The starting design was a 120-residue nanobody directed against the Tfp pilus assembly protein PilF. It did not settle into any reliable position on the target, so none of its contacts could be assigned. All complexes described here were modelled, and the binding outcomes are predictions drawn from them, not measurements.

Target sequence: MPKPGTEGSSVHRKLPKVKRVQTDDERVDEDLKVAKFYMRDDNLPGAYLRAQDAVKTQPDYSAAHYALAEIAQKMKKKDEAIAEFQTYLKLDPDGERAKEAHKALDQLK

Starting nanobody: QVQLQESGGGSVQAGGSLRLSCVASGSVSGIFFMDWYRQAPGKQRELVAGISSSGVTLYGDFVKGRFTISRDNAKNTVYLQMDSLKPEDTAVYYCAADQRLSRYSSASYWGHGTQVTVSS

Predicted structure:
Amino acid sequence: MPKPGTEGSSVHRKLPKVKRVQTDDERVDEDLKVAKFYMRDDNLPGAYLRAQDAVKTQPDYSAAHYALAEIAQKMKKKDEAIAEFQTYLKLDPDGERAKEAHKALDQLK
Amino acid sequence: QVQLQESGGGSVQAGGSLRLSCVASGSVSGIFFMDWYRQAPGKQRELVAGISSSGVTLYGDFVKGRFTISRDNAKNTVYLQMDSLKPEDTAVYYCAADQRLSRYSSASYWGHGTQVTVSS
């Protein structure tokens, strides 16, 4: 595989018209939207991978932790769901989903 | 606030085509996803297609390759090319947009809808 500095080619090429580089905010927003769609379609593995990417990309974004918690809960990954709901509440104790997070924790513990 | 205006609806015969447009205006910074939904009388609203600001697309199962969503980021506009239309595609088509407002909140906006009618 070519090294990062070589861009995979030994010839000079004109760069294509620039595709805008995706920001971390855009990546996370996309991940969470796609994860929600996958949840509606009962594609739990796909939703899980997207929510994991969102949390990895922005670990202090409360909505990403809530999404991962909800998916983990549906996948019966109890310890992960608990940890992620707790992280959501730590980041956003008065957030839109705080009531739901508390209820979910009560059910899981 | 974001306002969404749909256009391009109308009546066509089965097998025909329509192209819907939705223009977002107002405070459009932070829009990360735009979608088309549809609702026929007596039915629940269902996702037709969605597209992210980076170009990732989603389609409802019933689309089966017949519709194509596209986006012009410079104009904050999304398009739905609808080919091989069937009478069951008859519905009001709504544009929707999702916007990140802050690190912890987002908002969704809806257009007023445009009627698509497909005659057999």

Residues are numbered sequentially along each chain, without an antibody numbering scheme. Mutations always refer to the binder, and each mutant was built on and compared with the best design so far, called the template.

## Mutant 1

Taken together, Ser52Ile, Ser53Met and Leu58Tyr in CDR2 and Tyr104Phe in CDR3 were predicted to bind less tightly than the template. Three small or polar side chains became more hydrophobic, but the binder's position remained uncertain, leaving no contacts to explain the decline.

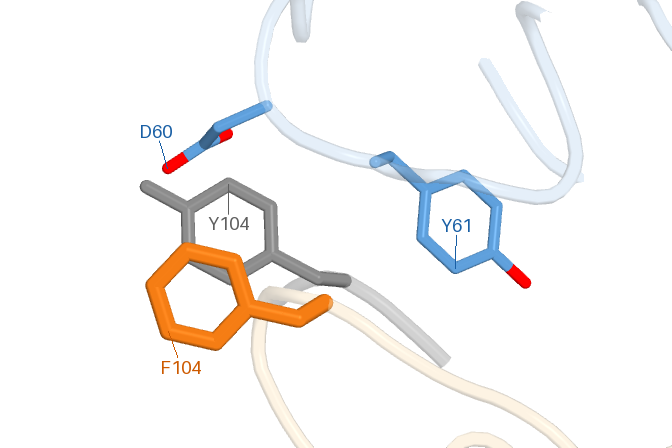
Tyr104Phe near target Asp60 and Tyr61, with the old binder laid onto the new pose; old side chains are gray, new ones orange and target residues blue. Here and below, any dashes link polar atoms that lie close in one sampled model; the discussion ignores those that don't recur across predictions.

## Mutant 2

Asp35Gly, Ser53Gln and Leu58Lys made the binder stick less tightly in the prediction. They removed a negative charge from CDR1 and added a positive one to CDR2, without producing a defined interface.

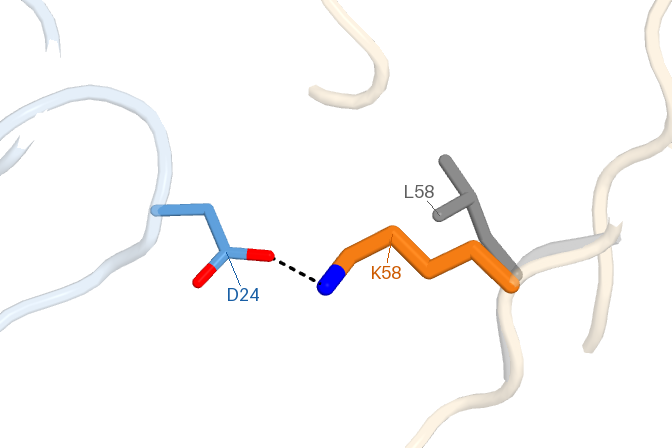
Leu58Lys and target Asp24, with the old binder laid onto the new pose.

## Mutant 3

Modelling Phe32Trp, Leu58Tyr, Arg100Lys and Arg103Ile suggested poorer binding. CDR1 and CDR2 gained aromatic bulk while CDR3 lost both arginines. No dependable placement emerged to show which change mattered.

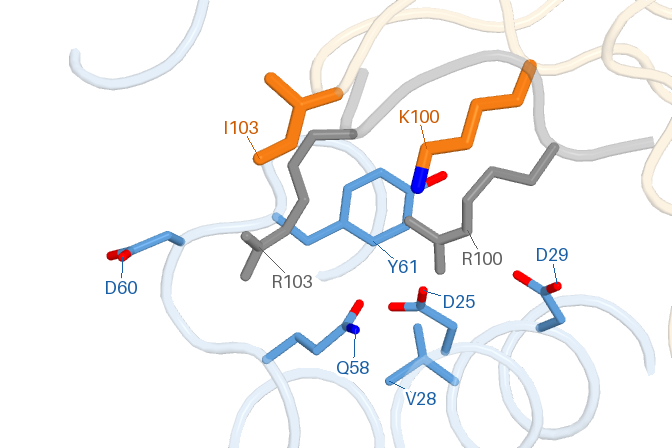
Arg100Lys and Arg103Ile with target Asp25, Asp29, Asp60 and Tyr61.

## Mutant 4

With Ser54Gln, Arg100Lys and Arg103Leu, the binder underperformed the template in the prediction. A longer polar side chain in CDR2 again came with the loss of both CDR3 arginines, and the binding site stayed unresolved.

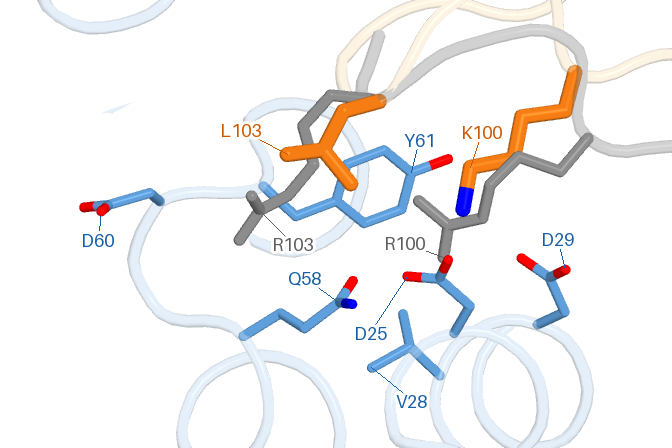
Arg100Lys and Arg103Leu with target Asp25, Asp29, Asp60 and Tyr61.

## Mutant 5

The mutant carrying Phe33Tyr, Ser53Thr and Arg103Glu was expected to bind more weakly than the template. Two conservative changes accompanied a charge reversal in CDR3. The reversal was the most drastic, but no trustworthy contacts tied the result to it.

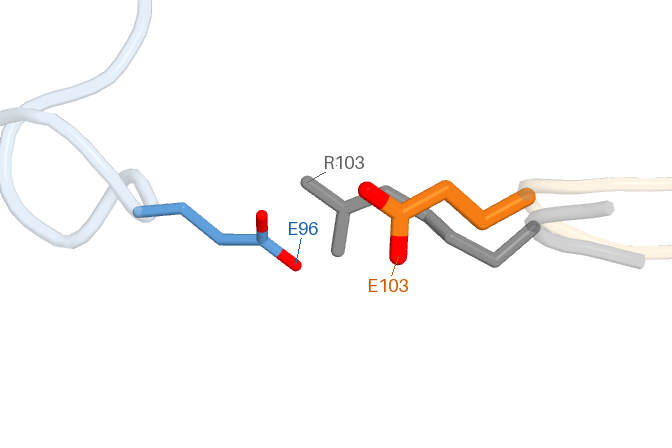
Arg103Glu and target Glu96, with the old binder laid onto the new pose.

## Mutant 6

In combination, Asp35Trp, Ser53Arg and Leu58Ser were predicted to bind less tightly. They put a bulky ring in place of a CDR1 carboxylate and made CDR2 more polar and positive. The binder's orientation was still undetermined.

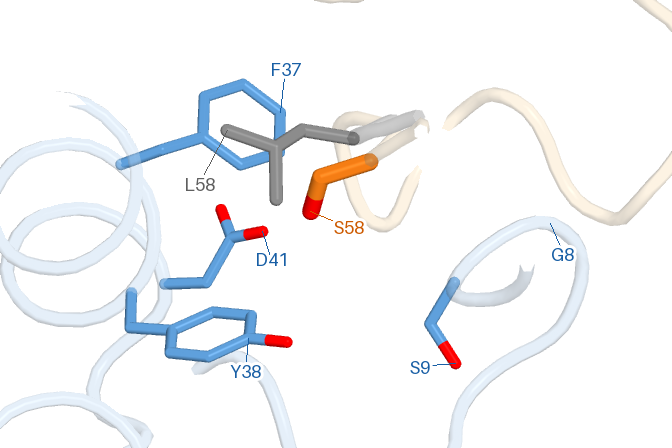
Leu58Ser with target Phe37, Tyr38 and Asp41, the old binder laid onto the new pose.

## Mutant 7

Tyr59Trp, Asp98Tyr and Arg100Lys loosened the binder's predicted hold. Extra aromatic surface in CDR2 and CDR3 yielded no settled complex, and the starting design remained the template.

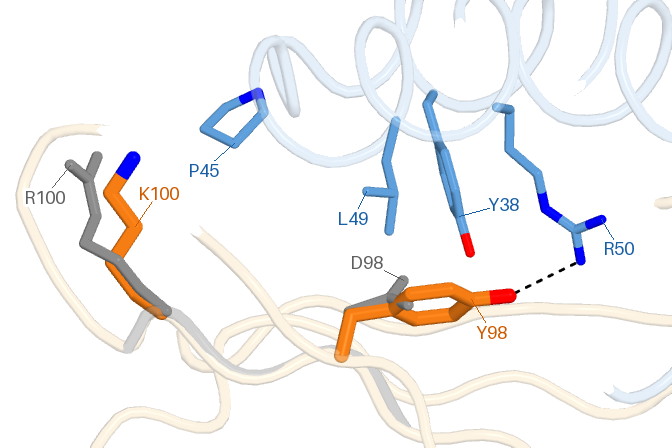
Arg100Lys and Asp98Tyr with target Tyr38, Leu49 and Arg50, the old binder laid onto the new pose.

## Mutant 8

Modelling Ser54Met, Thr57Leu and Tyr59Ile, all in CDR2, suggested better binding. A defined interface appeared. Met54 lay against target Arg20 and Gln22, whose long side chains offer carbon surface to a flexible methionine. Leu57 rested on target His12 and hydrogen-bonded to it backbone to backbone, while Ile59 only grazed target Ser10, His12 and Phe37.

Unchanged residues supplied the charge pairing: binder Asp35 and Asp98 formed salt bridges with target Lys33, and binder Arg100 and Arg103 with target aspartates. The added hydrophobic contact may have helped seat CDR2, although no single mutation could be credited. This mutant became the template.

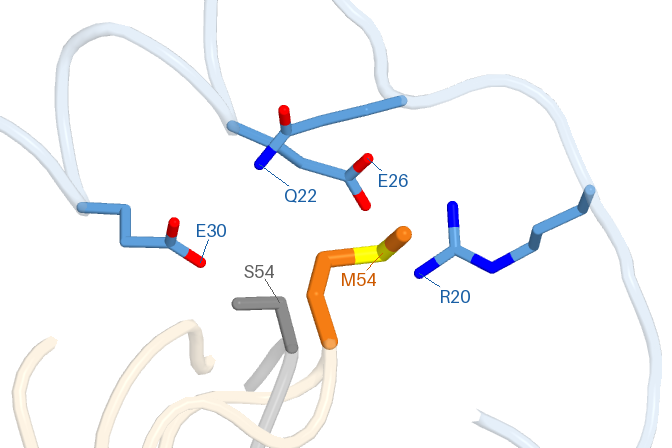
Ser54Met with target Arg20, Gln22, Glu26 and Glu30.

## Mutant 9

With Asp35Tyr, Arg100Leu and Tyr104Met, the binder fell far below the template in predicted binding. Besides the Asp35 link to target Lys33, the template had Arg100 bridging target Asp25 and Asp29, hydrogen-bonding to the Asp25 backbone and leaning on target Tyr61. Tyr104 had only brushed target Asp60 and Tyr61. The mutant had no stable placement, plausibly because uncharged replacements removed salt bridges from both CDR1 and CDR3.

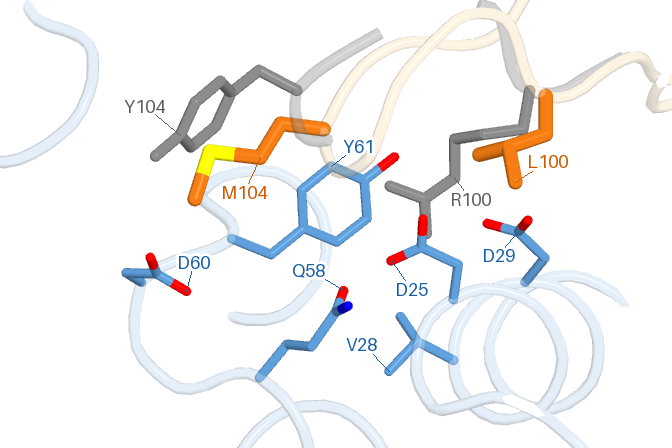
Arg100Leu and Tyr104Met with target Asp25, Asp29, Asp60 and Tyr61, the mutant laid onto the template's pose.

## Mutant 10

The Leu58Thr, Ile59Gln and Asp98Trp mutant was expected to bind far more weakly. Leu58 had nestled against target Val11, Lys33 and Phe37, a largely nonpolar surface that the shorter threonine would cover less well. Tryptophan could not replace the Asp98 salt bridge to target Lys33, whereas Ile59 had little contact to lose. The first two losses may explain why the pose became uncertain.

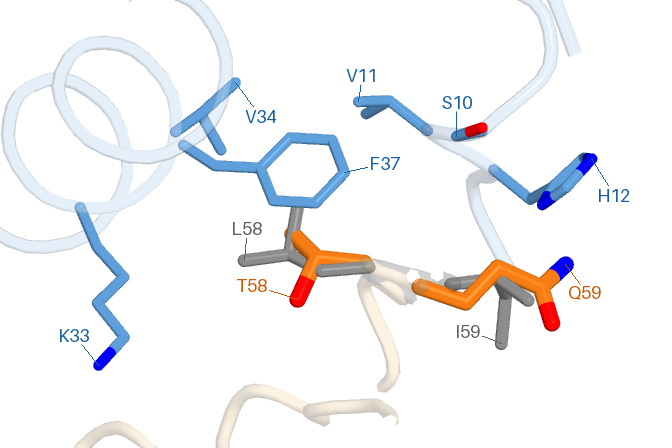
Leu58Thr and Ile59Gln with target Val11, His12, Lys33 and Phe37, the mutant laid onto the template's pose.

## Mutant 11

Together, Asp35Tyr, Leu57Met and Ser105Gln were predicted to bind much less tightly. Methionine could in principle have kept the backbone bond from Leu57 to target His12, and Ser105 had been at the fringe of target Tyr61. Removal of the Asp35 salt bridge to target Lys33 was thus the likeliest reason that no reliable complex formed.

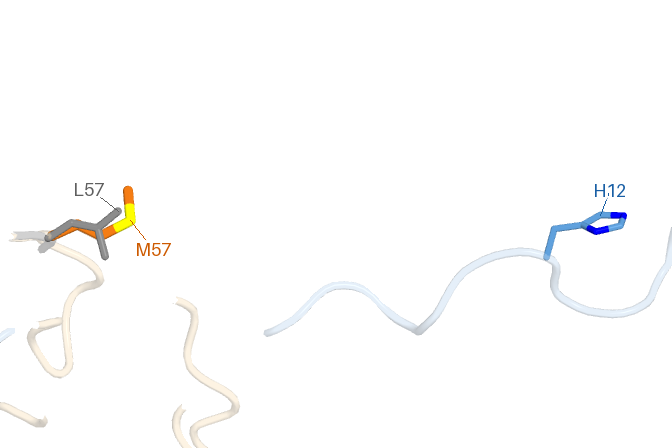
Leu57Met with target His12.

## Mutant 12

Gly55Leu, Leu58Trp, Arg103Phe and Tyr104Arg made the binder stick less tightly in the prediction, and its position was no longer clear. Gly55 had shared a backbone hydrogen bond with target Lys14, and Arg103 had lain along target Gln58 while pairing with target Asp60. Larger residues at 55 and 58 may have crowded CDR2. An arginine at the peripheral position 104 did not make up for the combined changes.

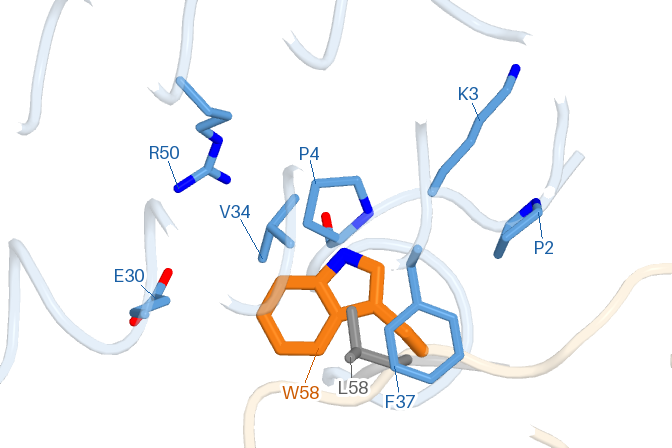
Leu58Trp with target residues including Glu30, Val34 and Phe37.

## Mutant 13

Modelling Phe32Gln, Asp35Asn and Gly55Phe suggested much poorer binding, with no well-defined pose. Phe32 had rested against target Asp29, and Gly55 had approached the backbone of target Lys14 closely. Asparagine kept the shape of Asp35 but not its charge, so the result was consistent with a need for the salt bridge to target Lys33, though the other mutations could have contributed.

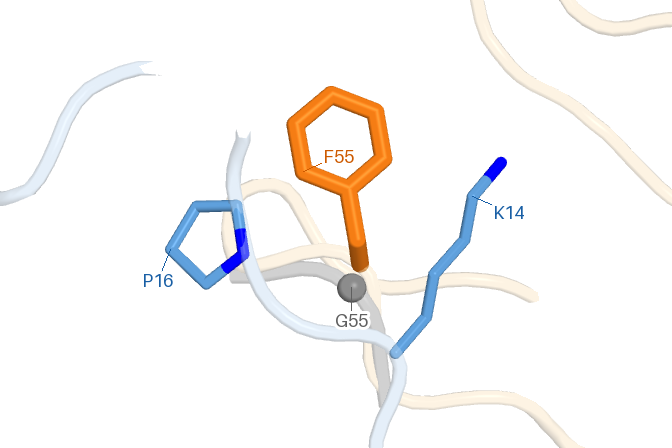
Gly55Phe with target Lys14 and Pro16, the mutant laid onto the template's pose.

## Mutant 14

With Phe33Ile, Leu58Tyr, Arg100Gly and Arg103Tyr, the binder was predicted to underperform the template by a wide margin. The first two mutations reshaped side chains that had flanked target Lys33. The others stripped CDR3 of its salt bridges to target Asp25, Asp29 and Asp60, a probable reason that the interface could no longer be located.

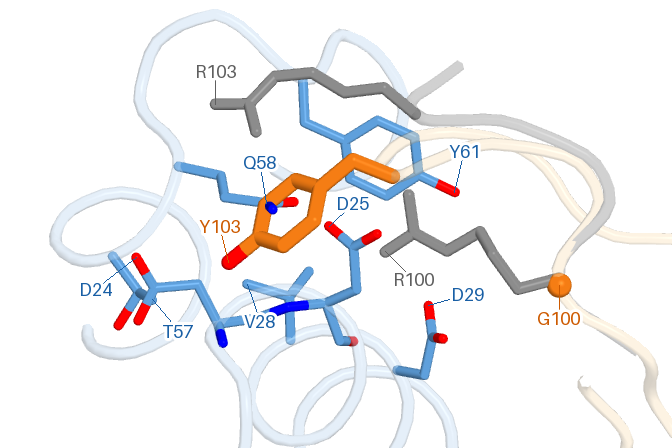
Arg103Tyr and Arg100Gly with target Asp25, Asp29, Gln58 and Tyr61, the mutant laid onto the template's pose.

## Mutant 15

The mutant carrying Phe33Trp, Leu57Gln, Leu58Asn and Arg100Asn was expected to bind far more weakly, and its placement was unreliable. The ring beside target Lys33 grew, and the leucines against target His12 and Phe37 became polar. Asparagine probably suited neither the nonpolar surroundings of position 58 nor the acidic ones of position 100, where it lacked arginine's reach and charge.

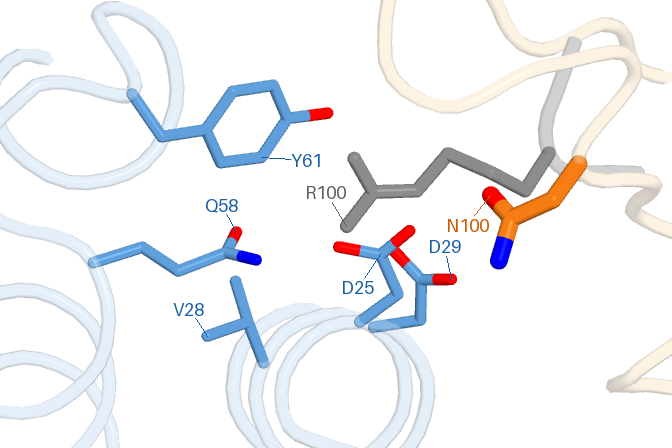
Arg100Asn with target Asp25, Asp29, Gln58 and Tyr61, the mutant laid onto the template's pose.

## Mutant 16

Taken together, Ser52Thr, Met54Asn and Arg103Ala were predicted to bind much less tightly. Ser52 had only skimmed target Glu30. The shorter asparagine may have fallen short of target Arg20 and Gln22, and alanine could not pair with target Asp60. Either change could have contributed to the loss of a defined pose.

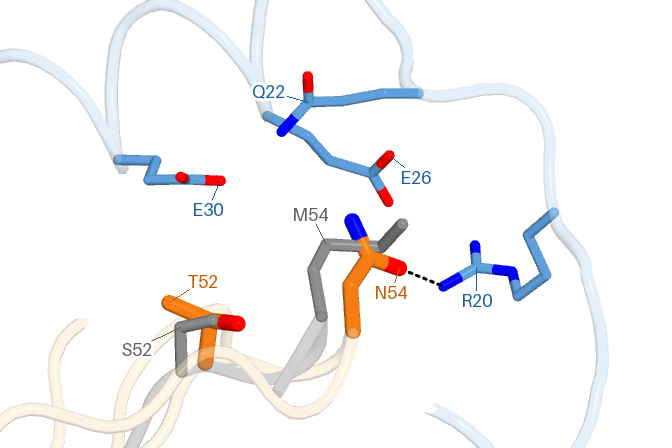
Met54Asn and Ser52Thr with target Arg20, Gln22, Glu26 and Glu30.

## Mutant 17

Ser53Thr, Val56Asp and Ser105Trp greatly weakened the binder's predicted hold and left its position unsettled. Ser53 had made faint contact with target Arg20 and Glu26, and Ser105 with target Tyr61. Val56 had pressed against target Glu30, so aspartate there may have introduced charge repulsion. The bulk of tryptophan was another possible cause.

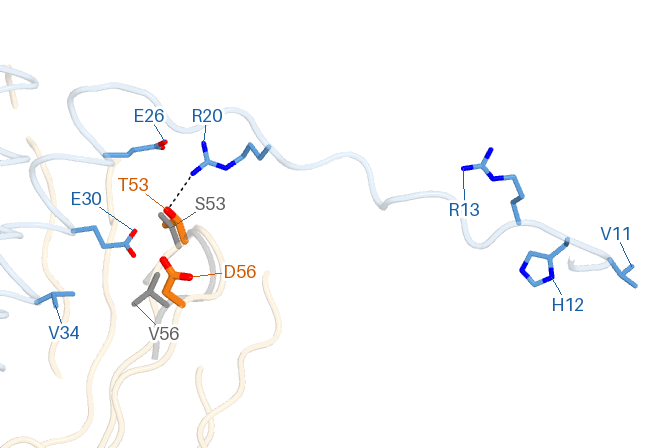
Val56Asp and Ser53Thr with target Arg20, Glu26, Glu30 and Val34.

## Mutant 18

Modelling Phe32Lys, Val56Leu, Leu57Asn and Ile59Tyr suggested much better binding. The new side chains themselves touched little. Lys32 and Asn57 had no persistent partners, giving up the earlier contacts with target Asp29 and His12. Leu56 only brushed target Glu30, and the restored Tyr59 grazed target Phe37 and Asp41.

The binder as a whole shifted, however. Its framework Glu46 gained a salt bridge with target Arg40, Phe33 came against target Asp29, and Asp35 drew alongside target Lys33. Meanwhile, Met54 left target Arg20, Asp98 lost its bridge to target Lys33, and Arg100 no longer packed against target Asp29. The gain may have come from this reseating, but the contacts did not reveal which mutation drove it. All four were carried into the new template.

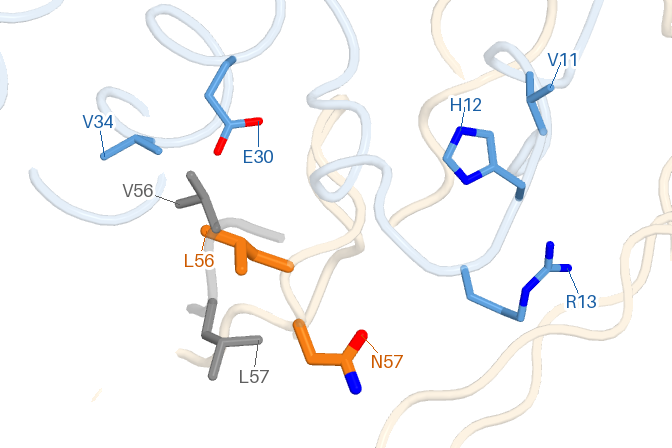
Val56Leu and Leu57Asn with target Val11, His12, Glu30 and Val34.

## Mutant 19

With Phe33Gly, Met54Gln and Tyr104Val, the binder outperformed the template in the prediction. Gly33 retained only a trace of the ring's contact with target Asp29 and Lys33. Gln54 lay against target Glu26, whereas Met54 had touched target Gln22 and Glu30 and bonded to the latter through its backbone. Val104 kept the backbone hydrogen bonds to target Ser62 and exchanged contact with target Asp60 for target Leu91, a natural hydrophobic partner.

Binder Ser52, Leu56 and Leu58 gained packing against target Lys33, Glu30 and Val34, respectively. Binder Ser53 lost its contacts with target Glu26 and Asp29, and Asp35 its packing against target Lys33. Smaller residues at 33 and 104 may have let the loops settle closer, although neither was tested alone. Ser54Gln had been part of the weaker mutant 4, so glutamine was no guarantee of improvement. All three mutations were retained.

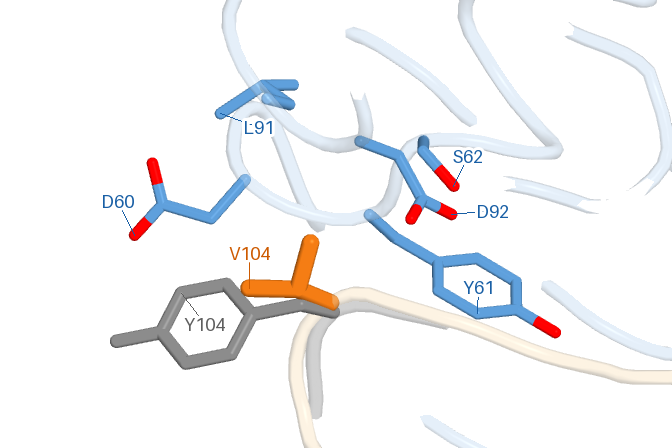
Tyr104Val with target Asp60, Tyr61, Ser62, Leu91 and Asp92.

## What the target favored

Mutant 19 was the best design overall, with a confidently modelled interface and far better predicted binding than the start. It differed from the start by Phe32Lys, Phe33Gly, Ser54Gln, Val56Leu, Thr57Asn and Tyr104Val.

Final nanobody: QVQLQESGGGSVQAGGSLRLSCVASGSVSGIKGMDWYRQAPGKQRELVAGISSQGLNLYGDFVKGRFTISRDNAKNTVYLQMDSLKPEDTAVYYCAADQRLSRVSSASYWGHGTQVTVSS

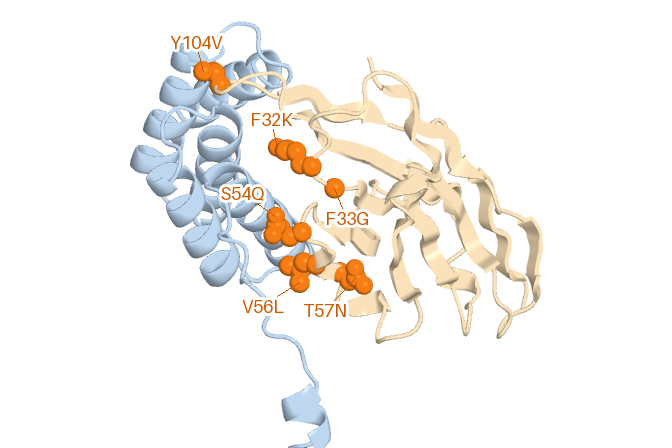
The final complex, with the target pale blue, the binder pale orange and side chains that differ from the start as orange spheres.

The predictions favored charge matching along the target helix running from Asp25 to Asp41 and the nearby loop. The acidic part took positive binder residues: Arg100 paired with target Asp25 and Asp29, Arg103 with target Asp60, and Lys32 now reached target Asp29 and Tyr61. The basic part took carboxylates: binder Asp35 paired with target Lys33 and Lys36, Asp98 with target Lys36, and Glu46 with target Arg40.

Aliphatic side chains supplied much of the packing, with binder Leu58 against target Lys33, Val34 and Phe37, framework Leu47 against target Lys36, Phe37 and Arg40, and Val104 against target Leu91. Small polar residues completed the interface, binder Ser52 hydrogen-bonding to target Glu30 and Ser108 to target Glu96.

The predictions disfavored every mutant that replaced binder Asp35, Leu58, Asp98, Arg100 or Arg103, even with lysine at 100. Combinations with bulk at 55 or an acid at 56 also fared poorly. Because mutations always came in groups, these remain inferences. Overall, the models favored keeping the complementary charges and the leucine at 58, with compact residues at 33 and 104.